# Nanobody design against a Rhodobacterales DUF6314 domain-containing protein

Target, the DUF6314 domain-containing protein: MRRNALAGQGGPGLADFAGRWALSRVIDDALAGQRLMAEGFAQLAPDAQGLVYDETVELQLADGQRLNGTRRYLWRADPAGGIAVHFADGRLFHRIAPGGVTSEDRHDCAPDLYVGAYDFTAWPMFRVVWQVRGPRKDYRMETLYRPA

Starting nanobody, numbered sequentially rather than by an antibody scheme: EVQLQASGGGLVQAGGSLRLSCAASGRIFRYYAMAWFRQAPGKEREFVTAIRSDGKPLSYTDSVKGRFTISRDNAKNTVYLEMNSLKPEDTAVYYCATDIDGDLDDDDYDGGEFYWGQGTQVTVSS

Structure prediction before any mutation:
């Protein structure tokens, strides 16, 4: 059902993300002067309070070597509507606004600033872009998700 | 030339010491945090400790505080994990990792993204 749902009805809700997603990622790191690519999967699996996001990817370095990477977030229904995305330790990371086919939020972790944008206009495929800036960070990360 | 290859593991008796090492290219070493993770048999990989690109050590997981020390040698682009007073519970594969697109720089480990190479086995006998 989720894989066939149309995003034109005000964007996806939390339950619509449940399942396995193929992902491809590009990281343009202006500070380090490199472009990196990753491919892999994310699993959004139910727990008692929402979904657990678990990602496993293979990152290709500029010299062709490959590294493995993993990432965990906790996705929760936000009492104000939409989705609250938390780091694995429970601290809030950002929110995905309710009812929209696009969403933008900020995570202010001084001295760094994270600006994230979700684009659901091609649901069930969706795109997430992070722009991150700080004294030791200057990168843009774009991830495309497709139902697996 | 192999990025993030952990080395220095082995078999050691409880109470003993080991020093692990891990090298990376200057581009990785200069711009990203370096970290140690470990994975015991049947368990999830867990964060041990990290060091920022500017040399500031970050938090240690509680079970290793006071026994393990992270450090870096900028001339060799190498990070070390000095492990003292080893316990059988420290038995694991230890992985060297880097925080290319994570948010570790000014925070404790938060479950964010790290990328790792091959690990090295540490076995602590009782």
């Amino acid at each position: 059902m989720r894989r066939n749902a149309l995003a034109g009805q005000g964007g996806p809700g939390l339950a619509d993300f449940a399942g396995r997603w193929a992902l491809s990622r590009v990281i343009d790191d202006a500070l380090a002067g490199q472009r990196l690519m990753a491919e892999g999967f994310a699993q959004l699996a139910p727990d008692a309070q929402g979904l657990v996001y678990d990602e496993t990817v293979e990152l290709q370095l500029a010299d062709g070597q490959r590294l493995n990477g993993t990432r965990r977030y906790l996705w929760r229904a936000d009492p104000a509507g939409g989705i609250a995305v938390h780091f694995a330790d429970g601290r809030l990371f950002h929110r995905i606004a309710p009812g929209g086919v696009t969403s933008e939020d900020r995570h202010d972790c001084a001295p760094d600033l994270y600006v994230g944008a979700y684009d659901f206009t091609a649901w069930p495929m969706f795109r997430v872009v992070w722009q991150v800036r700080g004294p030791r960070k200057d990168y843009r990360m774009e991830t495309l998700y497709r139902p697996a | 030339e192999v990025q993030l290859q952990a080395s220095g593991g082995g078999l050691v008796q409880a109470g003993g010491s080991l020093r692990l090492s891990c090298a990376a290219s200057g581009r990785i070493f200069r711009y990203y945090a370096m970290a140690w993770f470990r994975q015991a048999p049947g368990k999830e990989r867990e964060f041990v400790t990290a060091i920022r690109s500017d040399g500031k050590p970050l938090s240690y997981t509680d079970s290793v505080k006071g026994r393990f020390t992270i450090s870096r040698d900028n001339a060799k682009n190498t990070v070390y994990l000095e492990m003292n007073s080893l316990k059988p519970e420290d038995t694991a594969v230890y992985y060297c990792a880097t925080d290319i697109d994570g948010d570790l720089d000014d925070d404790d480990y938060d479950g964010g993204e790290f990328y790792w190479g091959q690990g090295t086995q540490v076995t602590v006998s009782s």

All structures and changes in binding described here were computed, not measured.

## Trial 1

I100M/D101W/G111Y/Y115S ranked far lower than the starting design. In the parent's CDR3, Ile100 lay against target Leu36, Asp101 formed a salt bridge with target Arg71, and Tyr115 covered target Leu59, Leu67 and Gly69. Gly111 only grazed the surface. The variant could not be placed reliably, so losing the charge pair and the aromatic ring is only a possible explanation.

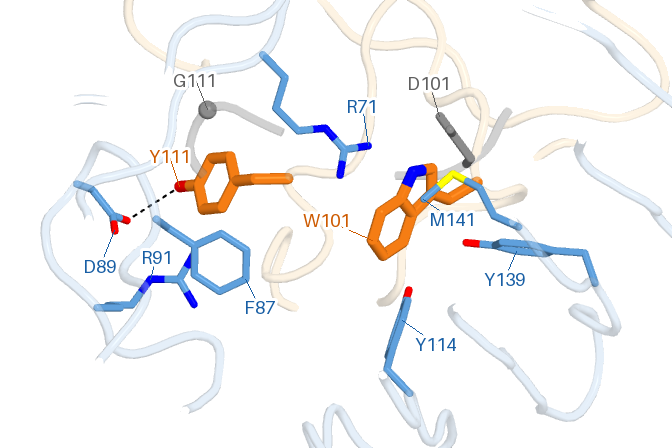
D101W and G111Y near target Arg71, Phe87 and Tyr139, with old side chains gray, new ones orange and target residues blue. Throughout, dashed lines are the polar contacts of just the one model drawn; the text counts only contacts that most of the models share.

## Trial 2

D106G, in CDR3, was predicted to be harmless but brought no gain, and was not kept. Asp106 had touched target Pro111 and paired with target Arg136, while sitting close to the negative target Asp112. Glycine gave up both the attraction and the repulsion, which may have roughly cancelled.

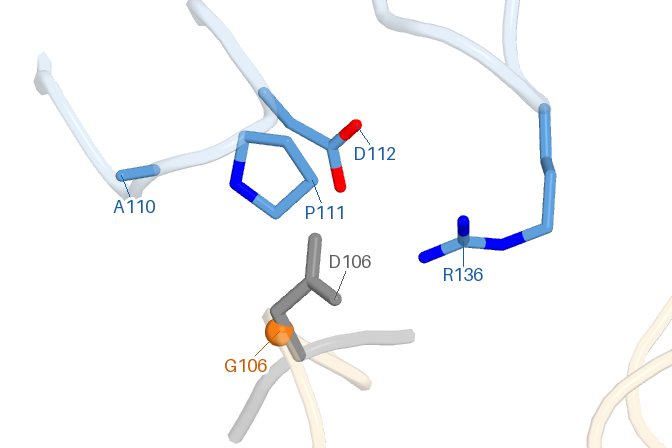
D106G beside target Pro111, Asp112 and Arg136.

## Trial 3

Y32F/R52K/I100V/G112E was computed to be strongly unfavorable. The parent's CDR1 Tyr32 hydrogen-bonded to target Asp29 and Gln34, which phenylalanine cannot do without a hydroxyl. Valine shortened the side chain facing target Leu36, lysine kept a positive charge in CDR2, and glutamate added an acid near target Thr70. No dependable binding mode emerged to separate these effects.

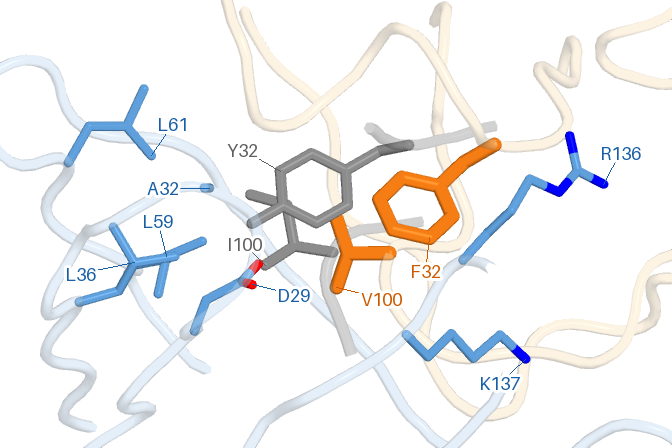
Y32F and I100V with target Asp29, Ala32, Leu36 and Leu59.

## Trial 4

R27M/Y32N/D105W/D107Y was predicted to be very harmful. It replaced the CDR1 residues that met target Gln34 and Asp29, and put bulky aromatics in place of two CDR3 acids, of which Asp105 had paired with target Arg136. The variant's position was too uncertain to show which change mattered.

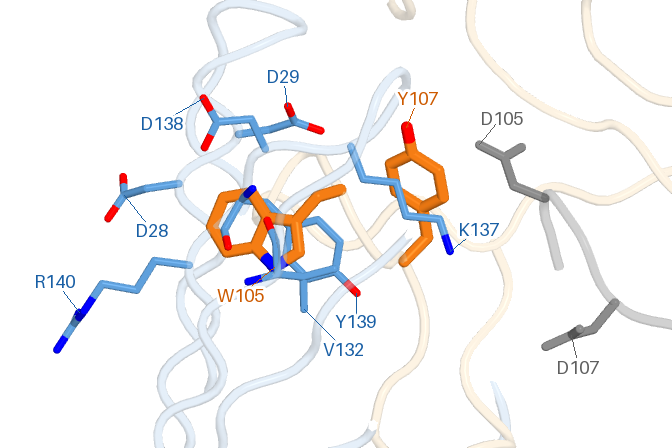
D105W and D107Y, laid onto the parent's pose, near target Lys137, Asp138 and Tyr139.

## Trial 5

E113Q ranked higher and became the parent. CDR3 Glu113 had rested on the target strand at Thr70 and Arg71. Glutamine kept those contacts, reached target Gly69 and hydrogen-bonded to the Thr70 backbone. An amide can donate a hydrogen bond where a carboxylate cannot, which probably suited this exposed strand. Binder Asp101 also gained a backbone hydrogen bond with target Arg71.

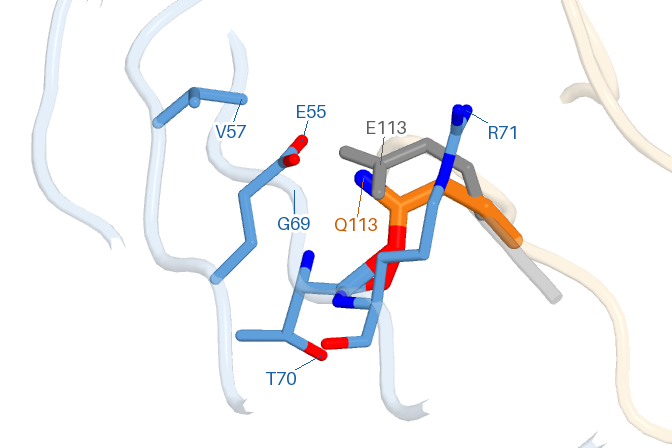
E113Q beside target Gly69, Thr70 and Arg71.

## Trial 6

D54A/D101Q/D106F/Y115A ranked far below the new parent. The edits removed the CDR3 charges that paired with target Arg71 and Arg136, along with the ring covering target Leu59 and Leu67. CDR2 Asp54 had been peripheral. No credible complex was obtained, although the earlier tolerance of glycine at 106 suggested that losing that acid was not the main problem.

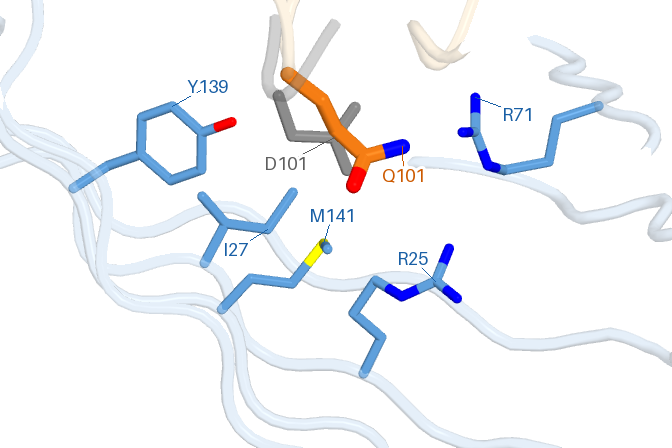
D101Q near target Ile27, Arg71, Tyr139 and Met141.

## Trial 7

Y31F/D110Q/Q113W/Y115W was computed to be unfavorable. In CDR1, Phe31 kept tyrosine's contacts with target Leu31 and Ala32. In CDR3, Trp113 spread to target Arg25 and Glu55, and Trp115 to target Val57 and Asn68. However, the hydrogen bond to the target Thr70 backbone disappeared, as did binder Asp110's salt bridge with target Arg91. Broader packing may not have repaid the polar losses.

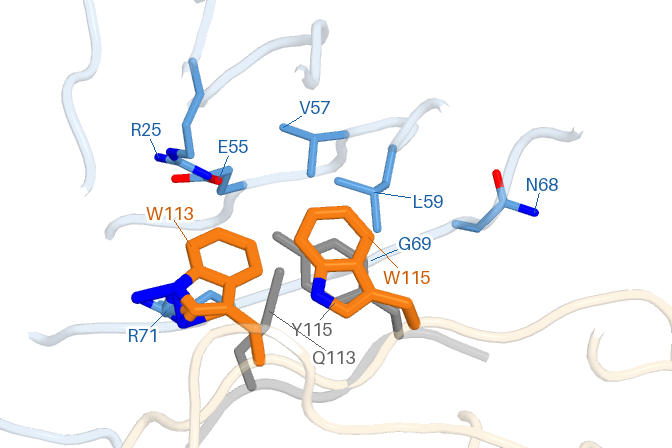
Y115W and Q113W with target Arg25, Glu55, Val57, Leu59 and Arg71.

## Trial 8

Y32R was predicted to be harmful. Tyr32 had hydrogen-bonded to target Asp29 and Gln34 while lying against Asp29 and Ala32. Arginine traded all of this for a salt bridge with Asp29, and binder Gln113 lost its bond to the target backbone. The site appeared to prefer a rigid ring with a polar tip over simple charge complementarity.

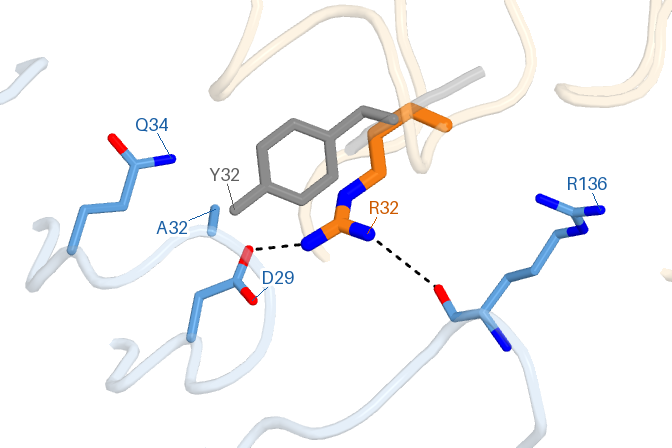
Y32R beside target Asp29, Ala32 and Gln34.

## Trial 9

Y115V alone ranked far lower. Tyrosine had spanned target Leu59, Leu67 and Gly69, whereas valine reached only Leu67. Binder Phe114 and Trp116 gained hydrogen bonds to target Thr70, but binder Gln3, Arg27 and Tyr32 each lost a contact. Hydrophobicity was apparently not enough, and the patch seemed to need the reach and flat face of the ring.

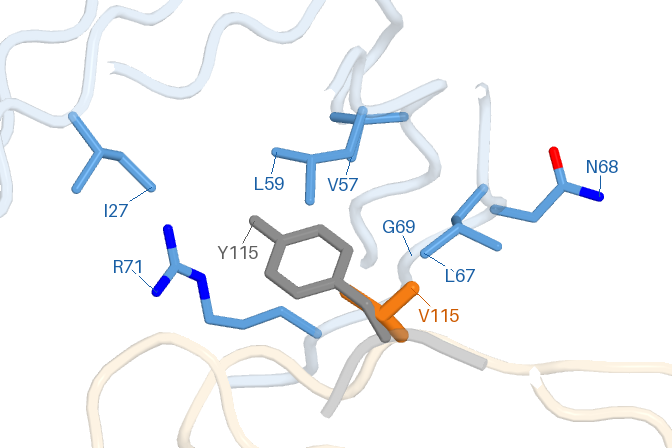
Y115V over target Leu59, Leu67 and Gly69.

## Trial 10

D108T left the ranking essentially unchanged, and the parent stayed. Neither aspartate nor threonine at this CDR3 position made lasting contact with the target, consistent with a side chain that contributed little.

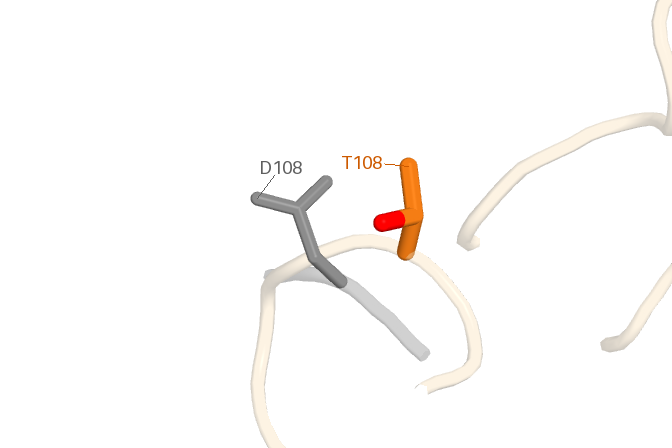
D108T, with no target residue close enough to be drawn.

## Trial 11

D108T/D110R/G111N/G112A was computed to be favorable, and all four CDR3 edits were carried forward. Gly111 had made no persistent contact, but Asn111 settled against target Phe87 and hydrogen-bonded to target Asp89 and the Ala88 backbone. Binder Gln113 also gained a hydrogen bond to target Arg71.

Arg110 gave up aspartate's salt bridge with target Arg91, Thr108 only brushed that residue, and Ala112 stayed clear of the target. Asn111 offered the most direct explanation, but it was never tested alone, and replacing the glycines may also have stiffened the loop.

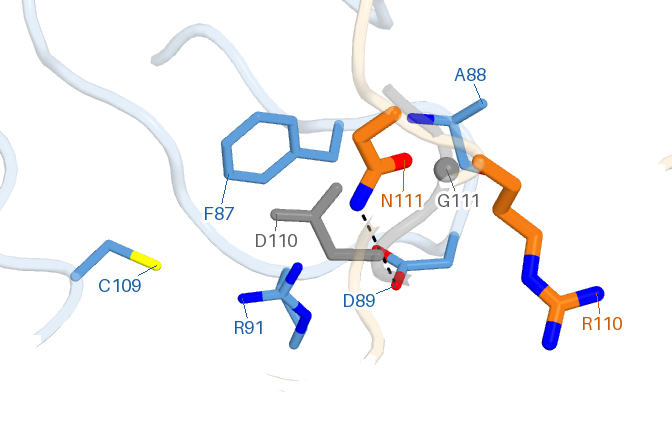
G111N and D110R near target Phe87, Ala88, Asp89 and Arg91.

## Trial 12

Y32D/G102D/L104G/F114L was predicted to be strongly harmful. In CDR3, Asp102 gained a salt bridge with target Lys137 and hydrogen bonds to target Tyr114 and Tyr139. The Gly104 backbone bonded to target His107 and Tyr114, while Leu114 remained as marginal as phenylalanine had been. Asp32, however, lost all of tyrosine's contacts, perhaps repelled by target Asp29, and binder Glu1 and Gln3 loosened from target Gln65. These losses may have outweighed the gains.

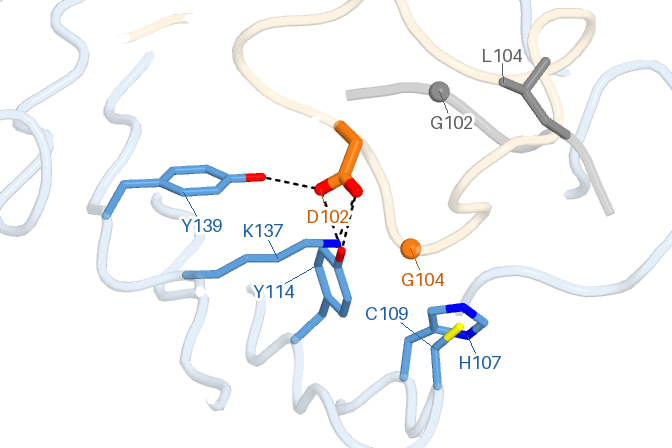
L104G and G102D, with the old binder laid onto the new pose, near target His107, Tyr114, Lys137 and Tyr139.

## Trial 13

R52E/S53W/D101K/Q113D ranked lower than the parent. In CDR2, Glu52 removed a like-charge encounter with target Arg136 without forming a salt bridge, and Trp53 leaned on that arginine. Lys101 turned the attraction to target Arg71 into a likely repulsion. Asp113 paired with Arg71 instead, but lost glutamine's hydrogen bond to target Glu55. The charge reversal at 101 was a plausible cause, though not an isolated one.

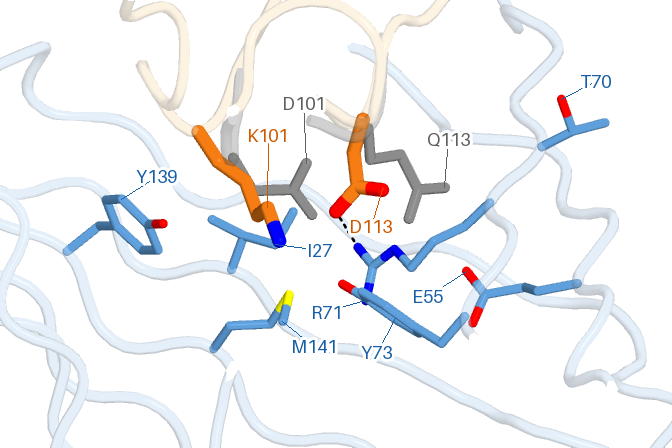
D101K and Q113D with target Glu55, Arg71, Tyr139 and Met141.

## Trial 14

Y32H/R52V/D103P/Y115I was computed to be highly unfavorable. His32 kept a hydrogen bond to target Asp29 but lost the one to Gln34, along with tyrosine's packing. Val52 drew back from target Arg136, Pro103 stayed peripheral, and binder Asp101 lost contacts with target Ile27 and Tyr139. Ile115 touched the same target residues as tyrosine, so the contacts did not reveal whether it shared the blame.

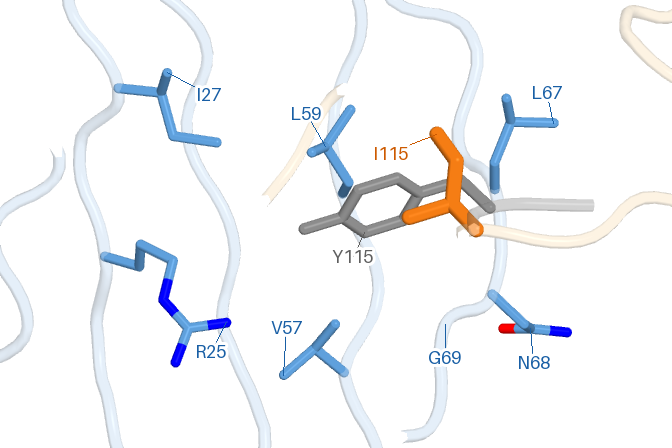
Y115I over target Leu59, Leu67 and Gly69.

## Trial 15

I100L was predicted to be harmless, with no improvement, and was not adopted. Ile100 had met target Leu36 and Leu59, while leucine reached only Leu36. Neighboring Asp101 lost its salt bridge with target Arg71, and binder Arg27 and Asp103 gained packing on target Ala32 and Arg136, respectively. The unchanged ranking suggested that this salt bridge was not indispensable.

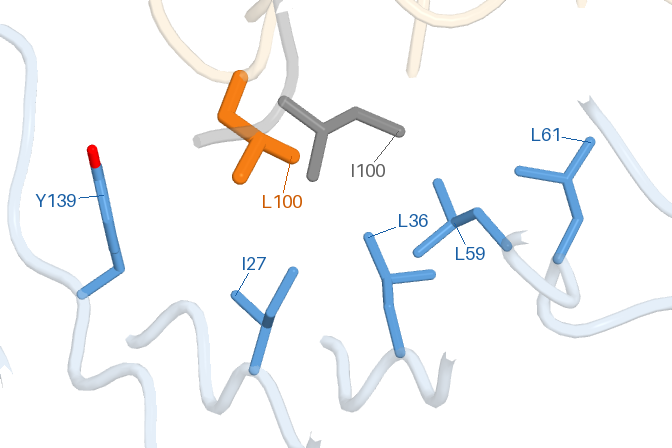
I100L among target Ile27, Leu36 and Leu59.

## The final design

The best design came from trial 11 and carried D108T/D110R/G111N/G112A/E113Q. It ranked higher than the start, and its interface was predicted with confidence.

Final sequence: EVQLQASGGGLVQAGGSLRLSCAASGRIFRYYAMAWFRQAPGKEREFVTAIRSDGKPLSYTDSVKGRFTISRDNAKNTVYLEMNSLKPEDTAVYYCATDIDGDLDDDTYRNAQFYWGQGTQVTVSS

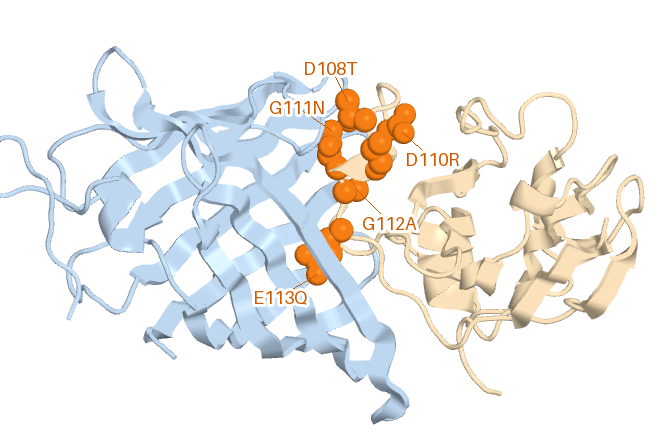
The final complex, with the target pale blue, the binder pale orange and side chains that differ from the start as orange spheres.

## What the predictions favored

The clearest preferences were for two binder tyrosines. Tyr115 covered target Leu59, Leu67 and Gly69, and Tyr32 combined packing with hydrogen bonds to target Asp29 and Gln34. Every trial that replaced either ranked lower, although only Y115V and Y32R were tested alone.

The predictions also favored neutral amides in CDR3: Gln113 beside target Glu55 and Arg71 and, less certainly, Asn111 at the target's Phe87–Asp89 loop. Binder position 100 accepted isoleucine or leucine against target Leu36. Aspartate remained the safest choice at binder position 101, near target Arg71, though its replacements were only tried in combination. Binder framework residues Glu1, Gln3, Leu4 and Trp116 lined the target's Gln65–Thr70 strand and were never varied, while binder positions 106 and 108 tolerated change.

The edits to avoid were those that shrank Tyr115 or traded Tyr32 for a charge. Added bulk and new salt bridges did not compensate in trials that also disturbed the established packing and hydrogen bonds.